# A nanobody against a Pseudonocardia MaoC family dehydratase

A glutamate sits on a strand of the target, a MaoC family dehydratase from Pseudonocardia, among other acidic residues and a stretch of hydrophobic ones. A nanobody is designed against this surface. Every structure and binding outcome here is computed, not measured.

The target sequence is: MTRTFSQQDMDDFGVASGGTGLIHTEPEFAAATPFGKTLVQGVYLLAVIEKELYARVPEWAARGSLEVKFVSPVTEGTPFTVEITDVDGGWEILAATPAGPAVVGAARLRPA

The starting nanobody is: EVQLVESGGGLVQAGGSLRLSCVASGIIGDDQVFAWYRQPPGNERDWVATIGEETILYADSVKGRFTVSRDNAKNTLYLQMNSLEPEDTATYYCWDVDDNIWGQGTLVTVSS

Here is the predicted structure of the unmutated complex.
Amino acid sequence: MTRTFSQQDMDDFGVASGGTGLIHTEPEFAAATPFGKTLVQGVYLLAVIEKELYARVPEWAARGSLEVKFVSPVTEGTPFTVEITDVDGGWEILAATPAGPAVVGAARLRPA
Amino acid sequence: EVQLVESGGGLVQAGGSLRLSCVASGIIGDDQVFAWYRQPPGNERDWVATIGEETILYADSVKGRFTVSRDNAKNTLYLQMNSLEPEDTATYYCWDVDDNIWGQGTLVTVSS
Repeated sequence: MTRTFSQQDMDDFGVASGGTGLIHTEPEFAAATPFGKTLVQGVYLLAVIEKELYARVPEWAARGSLEVKFVSPVTEGTPFTVEITDVDGGWEILAATPAGPAVVGAARLRPA
Repeated sequence: EVQLVESGGGLVQAGGSLRLSCVASGIIGDDQVFAWYRQPPGNERDWVATIGEETILYADSVKGRFTVSRDNAKNTLYLQMNSLEPEDTATYYCWDVDDNIWGQGTLVTVSS
């Protein structure tokens, strides 16, 4: 799955979630940083990954366990690709942009 | 103290092939995520590829020409580079994404 995040998407998510720091919502503030653009909220990236897991994995809501590391930022308008791959004992999560891995981790089901 | 040592760089003519190695001193097996980056002279580092347990991702600029692989018995990652172009000239770095450890780099020069 691949998508982008517009400034409007991030502003709307900030209102809904409380993630309204200047680095996420103010392009002029972000332009002064090394990133040059606003950054997608970490929780928003997680929400996208969780949505893919809900769609793929039966019982995810009741039994899912997701552990990730945020290893690079994702800027406004940059393609974000989520790969979920079957591995022994669960699923490998690799999400990347053209700049490299952004979120890495693992998903599994807790015992019933 | 995990350390990464890249090798295999050198001078090669356009159209040629080269295989880079990255030897780690303590890679923990199958689930460790690694990446290759390259830094052209005078430029920022560019992502090349990421390899996880089962997932492999490539930058668009190298798809079909470069192949990443791993040999866990030797604690070694490989980057096979085919159909090399002068634009591939860079210092190539191996990155342990999970532990945030970089190698020292190996220089690849592609002449026309």

Numbering is sequential along each chain, with no antibody scheme. The glutamate is the target's E92. Mutations are always in the binder, and each mutant is made from and compared with the incumbent, the best design so far.

## CDR2 and the target's strands

Should the mutant with G52→R and L57→I bind worse than the incumbent? Yes, it is predicted to bind far worse, with no reliable pose. In CDR2, G52 grazes the target's E92 and L94, while L57 rests against its E83. Arginine may not fit where glycine sits, and isoleucine branches closer to the backbone than leucine, but the two effects cannot be separated.

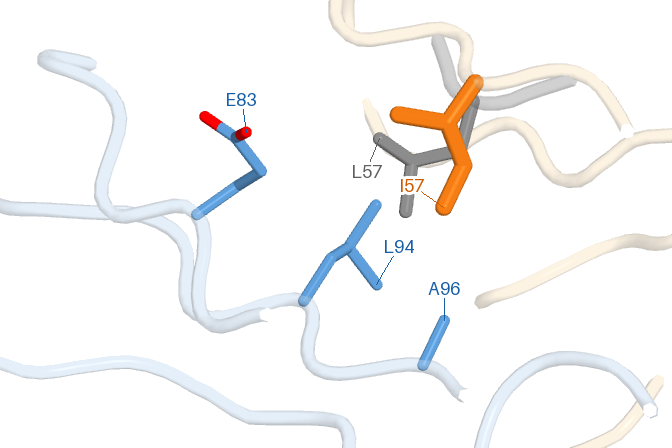
L57→I, laid onto the earlier pose near target E83, L94 and A96, with the old side chain gray, the new one orange and target residues blue. These views use one predicted model apiece and draw its polar contacts as dashes; only those that persist from model to model count as bonds in the text.

Do E53→S and L57→F leave affinity intact? No, predicted affinity drops sharply and the placement becomes uncertain. E53 in CDR2 touches the target's V87 and hydrogen-bonds to its E92 through the backbone. Serine could keep that bond, so the bulky ring at 57 is the likelier problem.

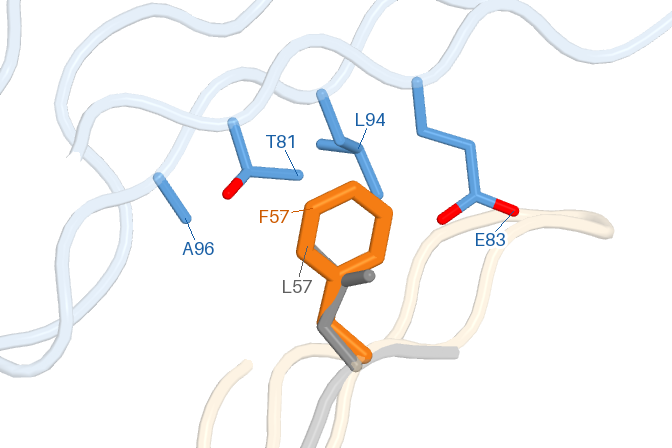
L57→F beside target T81, E83, L94 and A96.

Where do T55→L and D98→S belong: stronger, weaker or no change? Much weaker by prediction, with no settled complex. T55 in CDR2 lies against the target's E83 and L94 and hydrogen-bonds to its T85 and E92. D98 in CDR3 forms a salt bridge and a backbone hydrogen bond with target K69. Leucine lacks the hydroxyl and serine lacks the charge, and either loss could matter.

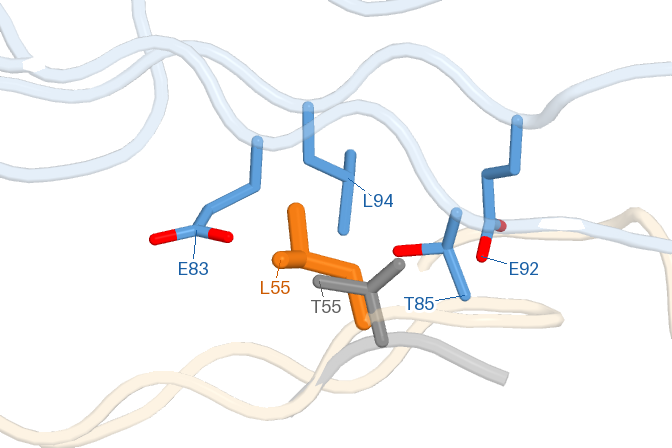
T55→L, laid onto the earlier pose among target E83, T85, E92 and L94.

## The loop around V87 and its surroundings

Is the mutant with E53→H and E54→R worth pursuing? Yes, it is predicted to bind better and becomes the incumbent. Both positions keep their contact with the target's V87 and their backbone bonds to its E92. Charge is a plausible explanation: two glutamates leave the neighbourhood of target D86, D88 and E92, and an arginine arrives.

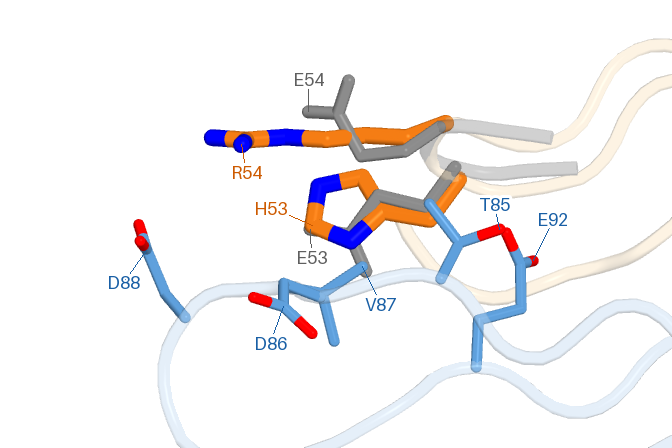
E53→H and E54→R near target T85, D86, V87, D88 and E92.

Do D31→R and L57→Y make a better, worse or equivalent binder? A far worse one, computationally, without a dependable pose. D31 in CDR1 has no lasting target contact, whereas L57 now lies against the target's E83 and L94. As with phenylalanine, a ring may fit poorly in the leucine's place.

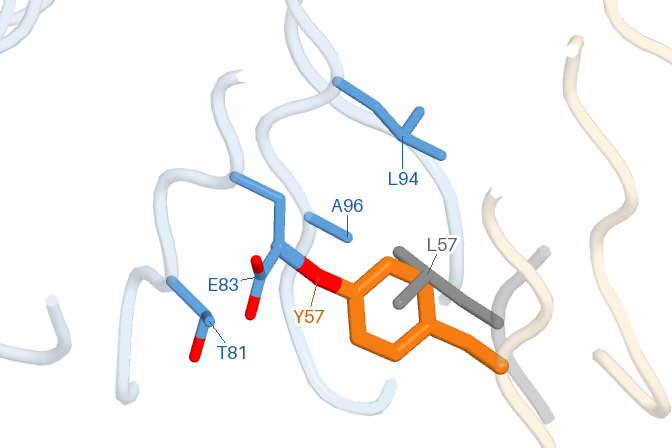
L57→Y beside target T81, E83, L94 and A96.

Should the mutant with D31→K and H53→R bind worse than the incumbent? No, it is expected to bind better, and both mutations carry forward. R53 keeps the histidine's contacts and adds a hydrogen bond to the backbone of target D88. K31 makes no steady contact, though its charge could help at a distance from this acidic surface.

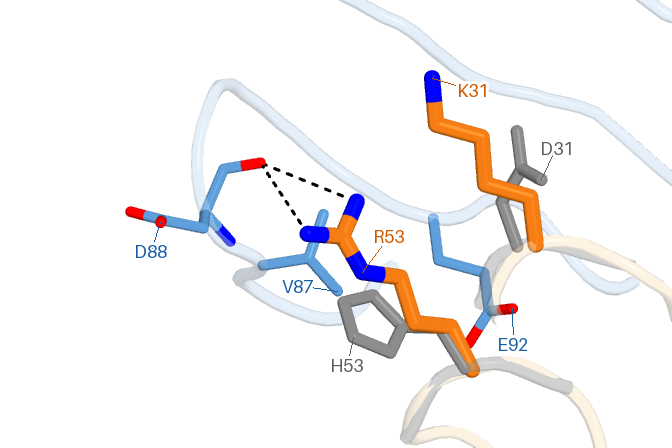
H53→R and D31→K, with target V87, D88 and E92.

Does affinity survive G52→N and T55→V? No, it falls steeply in the prediction, and no convincing pose remains. Valine has threonine's shape but no hydroxyl to offer the target's T85 and E92. Asparagine, meanwhile, adds a side chain where glycine skims its E92 and L94.

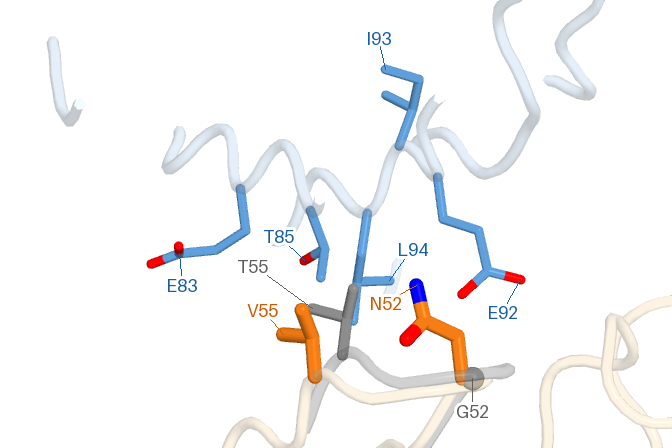
T55→V and G52→N near target E83, T85, E92, I93 and L94.

Sort R53→E with R54→E: stronger, weaker or unchanged? Predicted to be much weaker, with the docking unresolved. The arginines lie over the target's V87, and R53 reaches its D88 backbone. Glutamates probably bring back repulsion from the acidic site. That cannot be the whole explanation, since the starting design docks with the same pair.

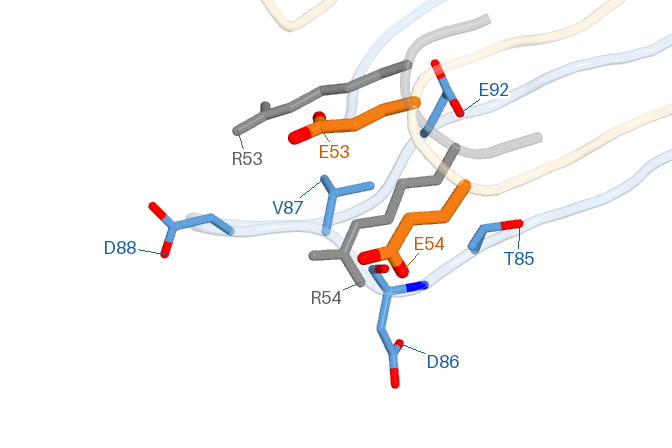
R53→E and R54→E near target T85, D86, V87, D88 and E92.

Is a mutant combining G29→P, R53→S, R54→K and D98→T worth pursuing? Not for binding, which is predicted to be about the same, so the incumbent stays. S53 gives up the target's V87 and D88 but gains another hydrogen bond to its E92, perhaps a fair trade. K54 preserves the arginine's charge and contacts. T98 keeps the backbone bond to target K69, and the incumbent's D98 already lacks the salt bridge. Position 29 in CDR1 makes no steady contact either way.

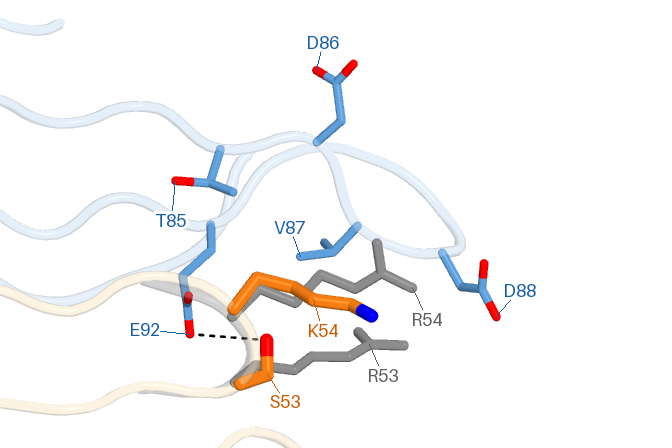
R53→S and R54→K near target T85, D86, V87, D88 and E92.

## The surface around L94, P101 and V104

Are G52→R and D98→I better, worse or equivalent? Far worse in the model, which finds no trustworthy pose. Isoleucine could in principle keep the backbone bond to target K69. Arginine at 52 again accompanies a large loss, suggesting little room above the target's E92 and L94, even for a complementary charge.

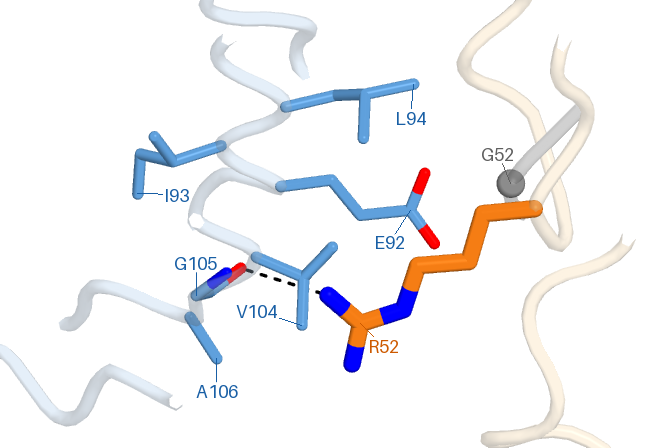
G52→R among target E92, I93, L94, V104, G105 and A106.

Should V33→L with R53→Y bind worse than the incumbent? Yes, far worse by prediction. L33 in CDR1 touches the target's V104 as valine does. Y53 keeps the contact with its V87 and the backbone bond to its E92, but loses the D88 bond and the positive charge. Serine loses those too in a mutant that holds level, so the contacts do not explain a fall this large.

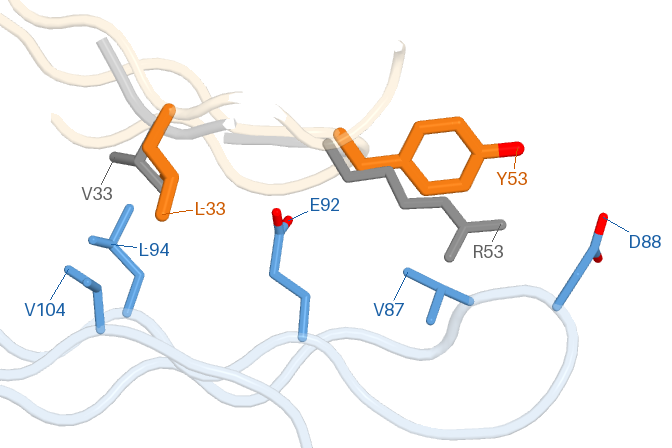
R53→Y and V33→L, with target V87, D88, E92, L94 and V104.

Do D30→S, Q32→N, T50→L and D98→T leave affinity intact? Predicted affinity actually increases, and all four enter the incumbent. L50 in CDR2 meets the target's L94 and P101, as threonine does, but with a larger, wholly nonpolar side chain that should suit them. T98 keeps the backbone bond to target K69, while CDR1 positions 30 and 32 stay clear of the target. Two more negative charges also disappear, so no single mutation can take the credit.

The neighbours shift as well. The binder's framework Y37 trades a hydrogen bond to the target's A99 backbone for contact with P101, and its W47 exchanges target P98 for A96. Binder R53 now leans on E92, while binder V97 leaves P101.

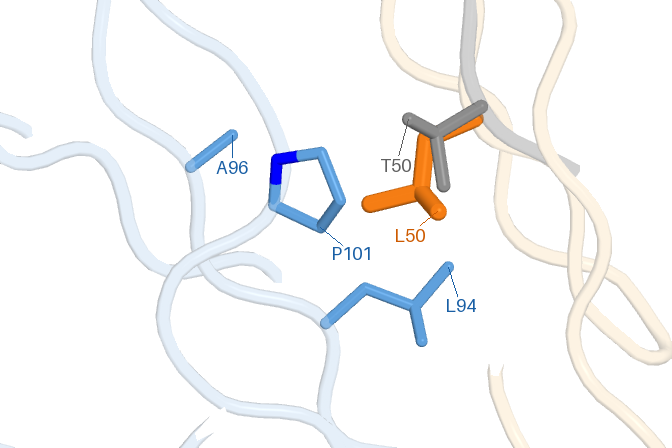
T50→L beside target L94, A96 and P101.

Which bin takes L50→F and I51→E: stronger, weaker or no change? Much weaker, as computed, with no clear binding mode. Phenylalanine may overfill the space by the target's L94 and P101. I51 only brushes that L94, but a glutamate there adds negative charge and might disturb the binder's own packing.

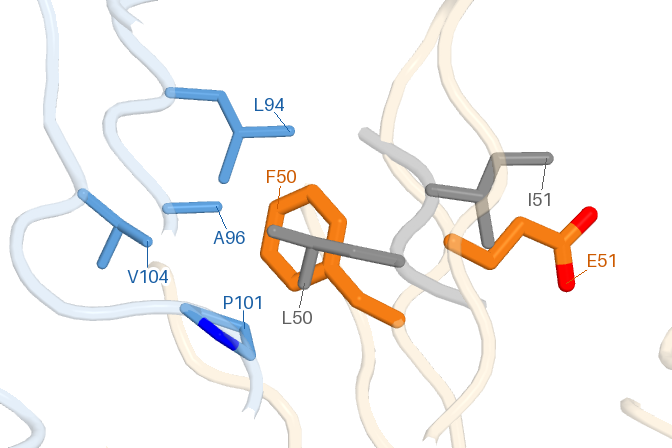
L50→F and I51→E near target L94, A96, P101 and V104.

Is the mutant with L50→F and R53→Y worth pursuing? No, it is predicted to bind far worse and has no reliable placement. It replaces both the leucine against target L94 and P101 and the arginine spanning V87, D88 and E92. Each ring has already appeared in a much weaker mutant, so either could be responsible.

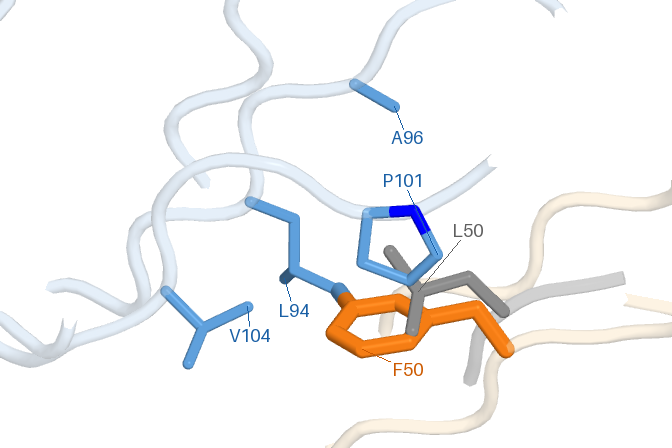
L50→F beside target L94, A96, P101 and V104.

## The hydrogen bonds along CDR2

Do R53→M, R54→N, T55→I and T98→H give a better, worse or equivalent binder? Worse, according to the prediction. The three CDR2 backbone bonds to the target's E92 persist, and N54 keeps a bond that R54 now makes to its D86 backbone, while shifting from V87 to T85. I55 touches more of the target's strands but loses the side-chain bonds to T85 and E92. M53 loses the D88 bond, and H98 the K69 bond. Elsewhere, binder W47 regains target P98, while binder V33 and L57 lose V104 and E83. Broader packing apparently does not repay the missing bonds and charges.

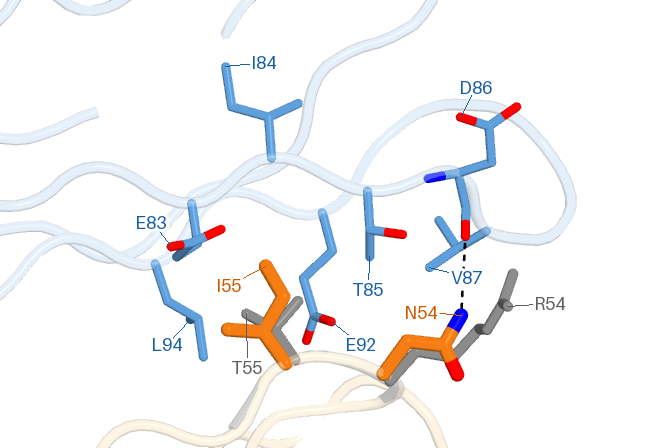
T55→I and R54→N among target E83, I84, T85, D86, V87, E92 and L94.

Should a mutant with I51→T, R53→K, T55→S and T98→S bind worse than the incumbent? Yes, its modelled binding is weaker. K53 retains only the backbone bond to target E92. S55 still bonds to E92 and touches L94, but loses E83, T85 and its backbone bond. S98 merely grazes target K69, binder R54 loses its D86 bond, and T51 skims L94 as before. Keeping a charge or a hydroxyl seems insufficient without the original shape.

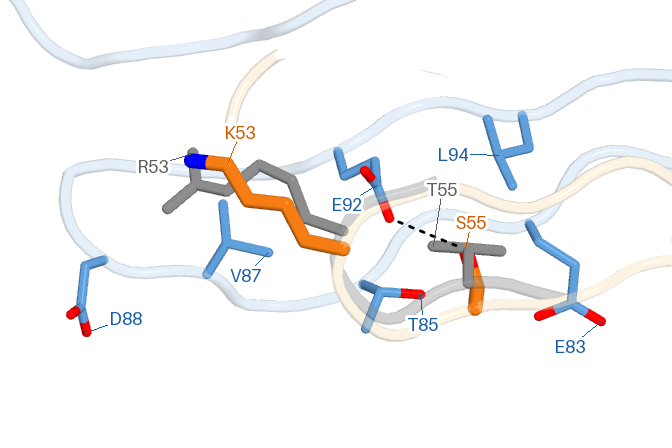
T55→S and R53→K near target E83, T85, V87, D88, E92 and L94.

Is affinity intact after G52→H and L57→H? No, it is predicted to drop heavily, leaving the pose in doubt. Both positions flank the target's L94, with 52 also near E92 and 57 against E83. Two polar rings plausibly fit poorly in place of a glycine and a leucine.

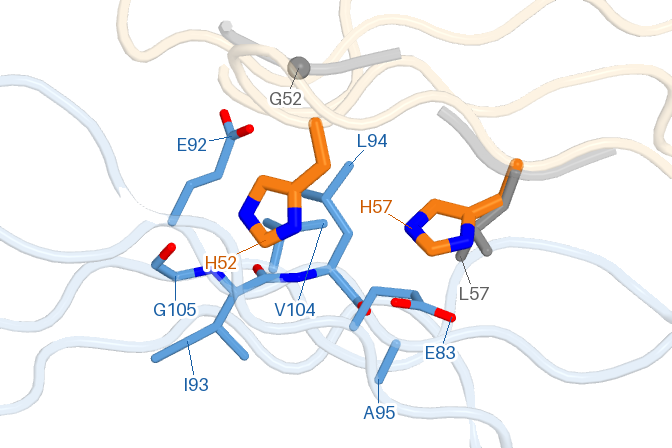
G52→H and L57→H, laid onto the earlier pose near target E83, E92, I93, L94 and V104.

Stronger, weaker or no change for I51→P with R53→K? Much weaker in the prediction, with no credible docking. Lysine may forfeit the arginine's contacts with target V87 and D88, but it has appeared in a mutant that still docks. Proline is therefore the likelier cause: although 51 hardly meets the target, restricting its backbone could distort CDR2.

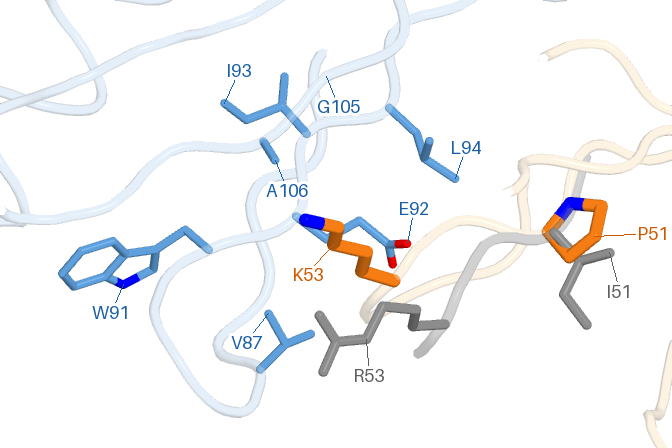
R53→K and I51→P, laid onto the earlier pose near target V87, W91, E92, I93 and L94.

## The whole interface

The best design carries D30→S, D31→K, Q32→N, T50→L, E53→R, E54→R and D98→T. It is predicted to bind far better than the start, with a confidently modelled interface.

Its sequence is: EVQLVESGGGLVQAGGSLRLSCVASGIIGSKNVFAWYRQPPGNERDWVALIGRRTILYADSVKGRFTVSRDNAKNTLYLQMNSLEPEDTATYYCWDVTDNIWGQGTLVTVSS

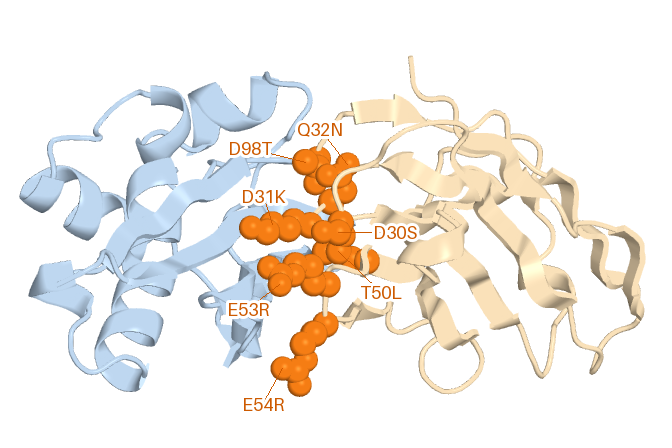
The final complex, with the target pale blue, the binder pale orange and side chains that differ from the start as orange spheres.

Every mutant changes several residues, so preferences at single positions are inferences. The predictions favor a CDR2 whose backbone at 53, 54 and 55 hydrogen-bonds to the target's E92. Arginines at 53 and 54 cover its V87 and reach the backbones of D88 and D86, though serine and lysine hold level in one combination. Threonine suits 55, bonding to target T85 and E92 while touching E83 and L94.

Around the target's L94, P101 and V104, the favored side chains are moderate in size and nonpolar: leucine at 50 and 57, and valine at 33 and 97. The binder's Y37 and W47 cover the stretch from target A96 to P101, and its W95 meets V71. Binder positions 97 and 98 hold target K69 through backbone bonds, with no need for a salt bridge.

The predictions favor keeping G52, I51, T55 and L57, since every mutant that replaces one of them fares worse. They argue against acidic residues at 53 and 54, phenylalanine at 50, tyrosine at 53 and rings at 57.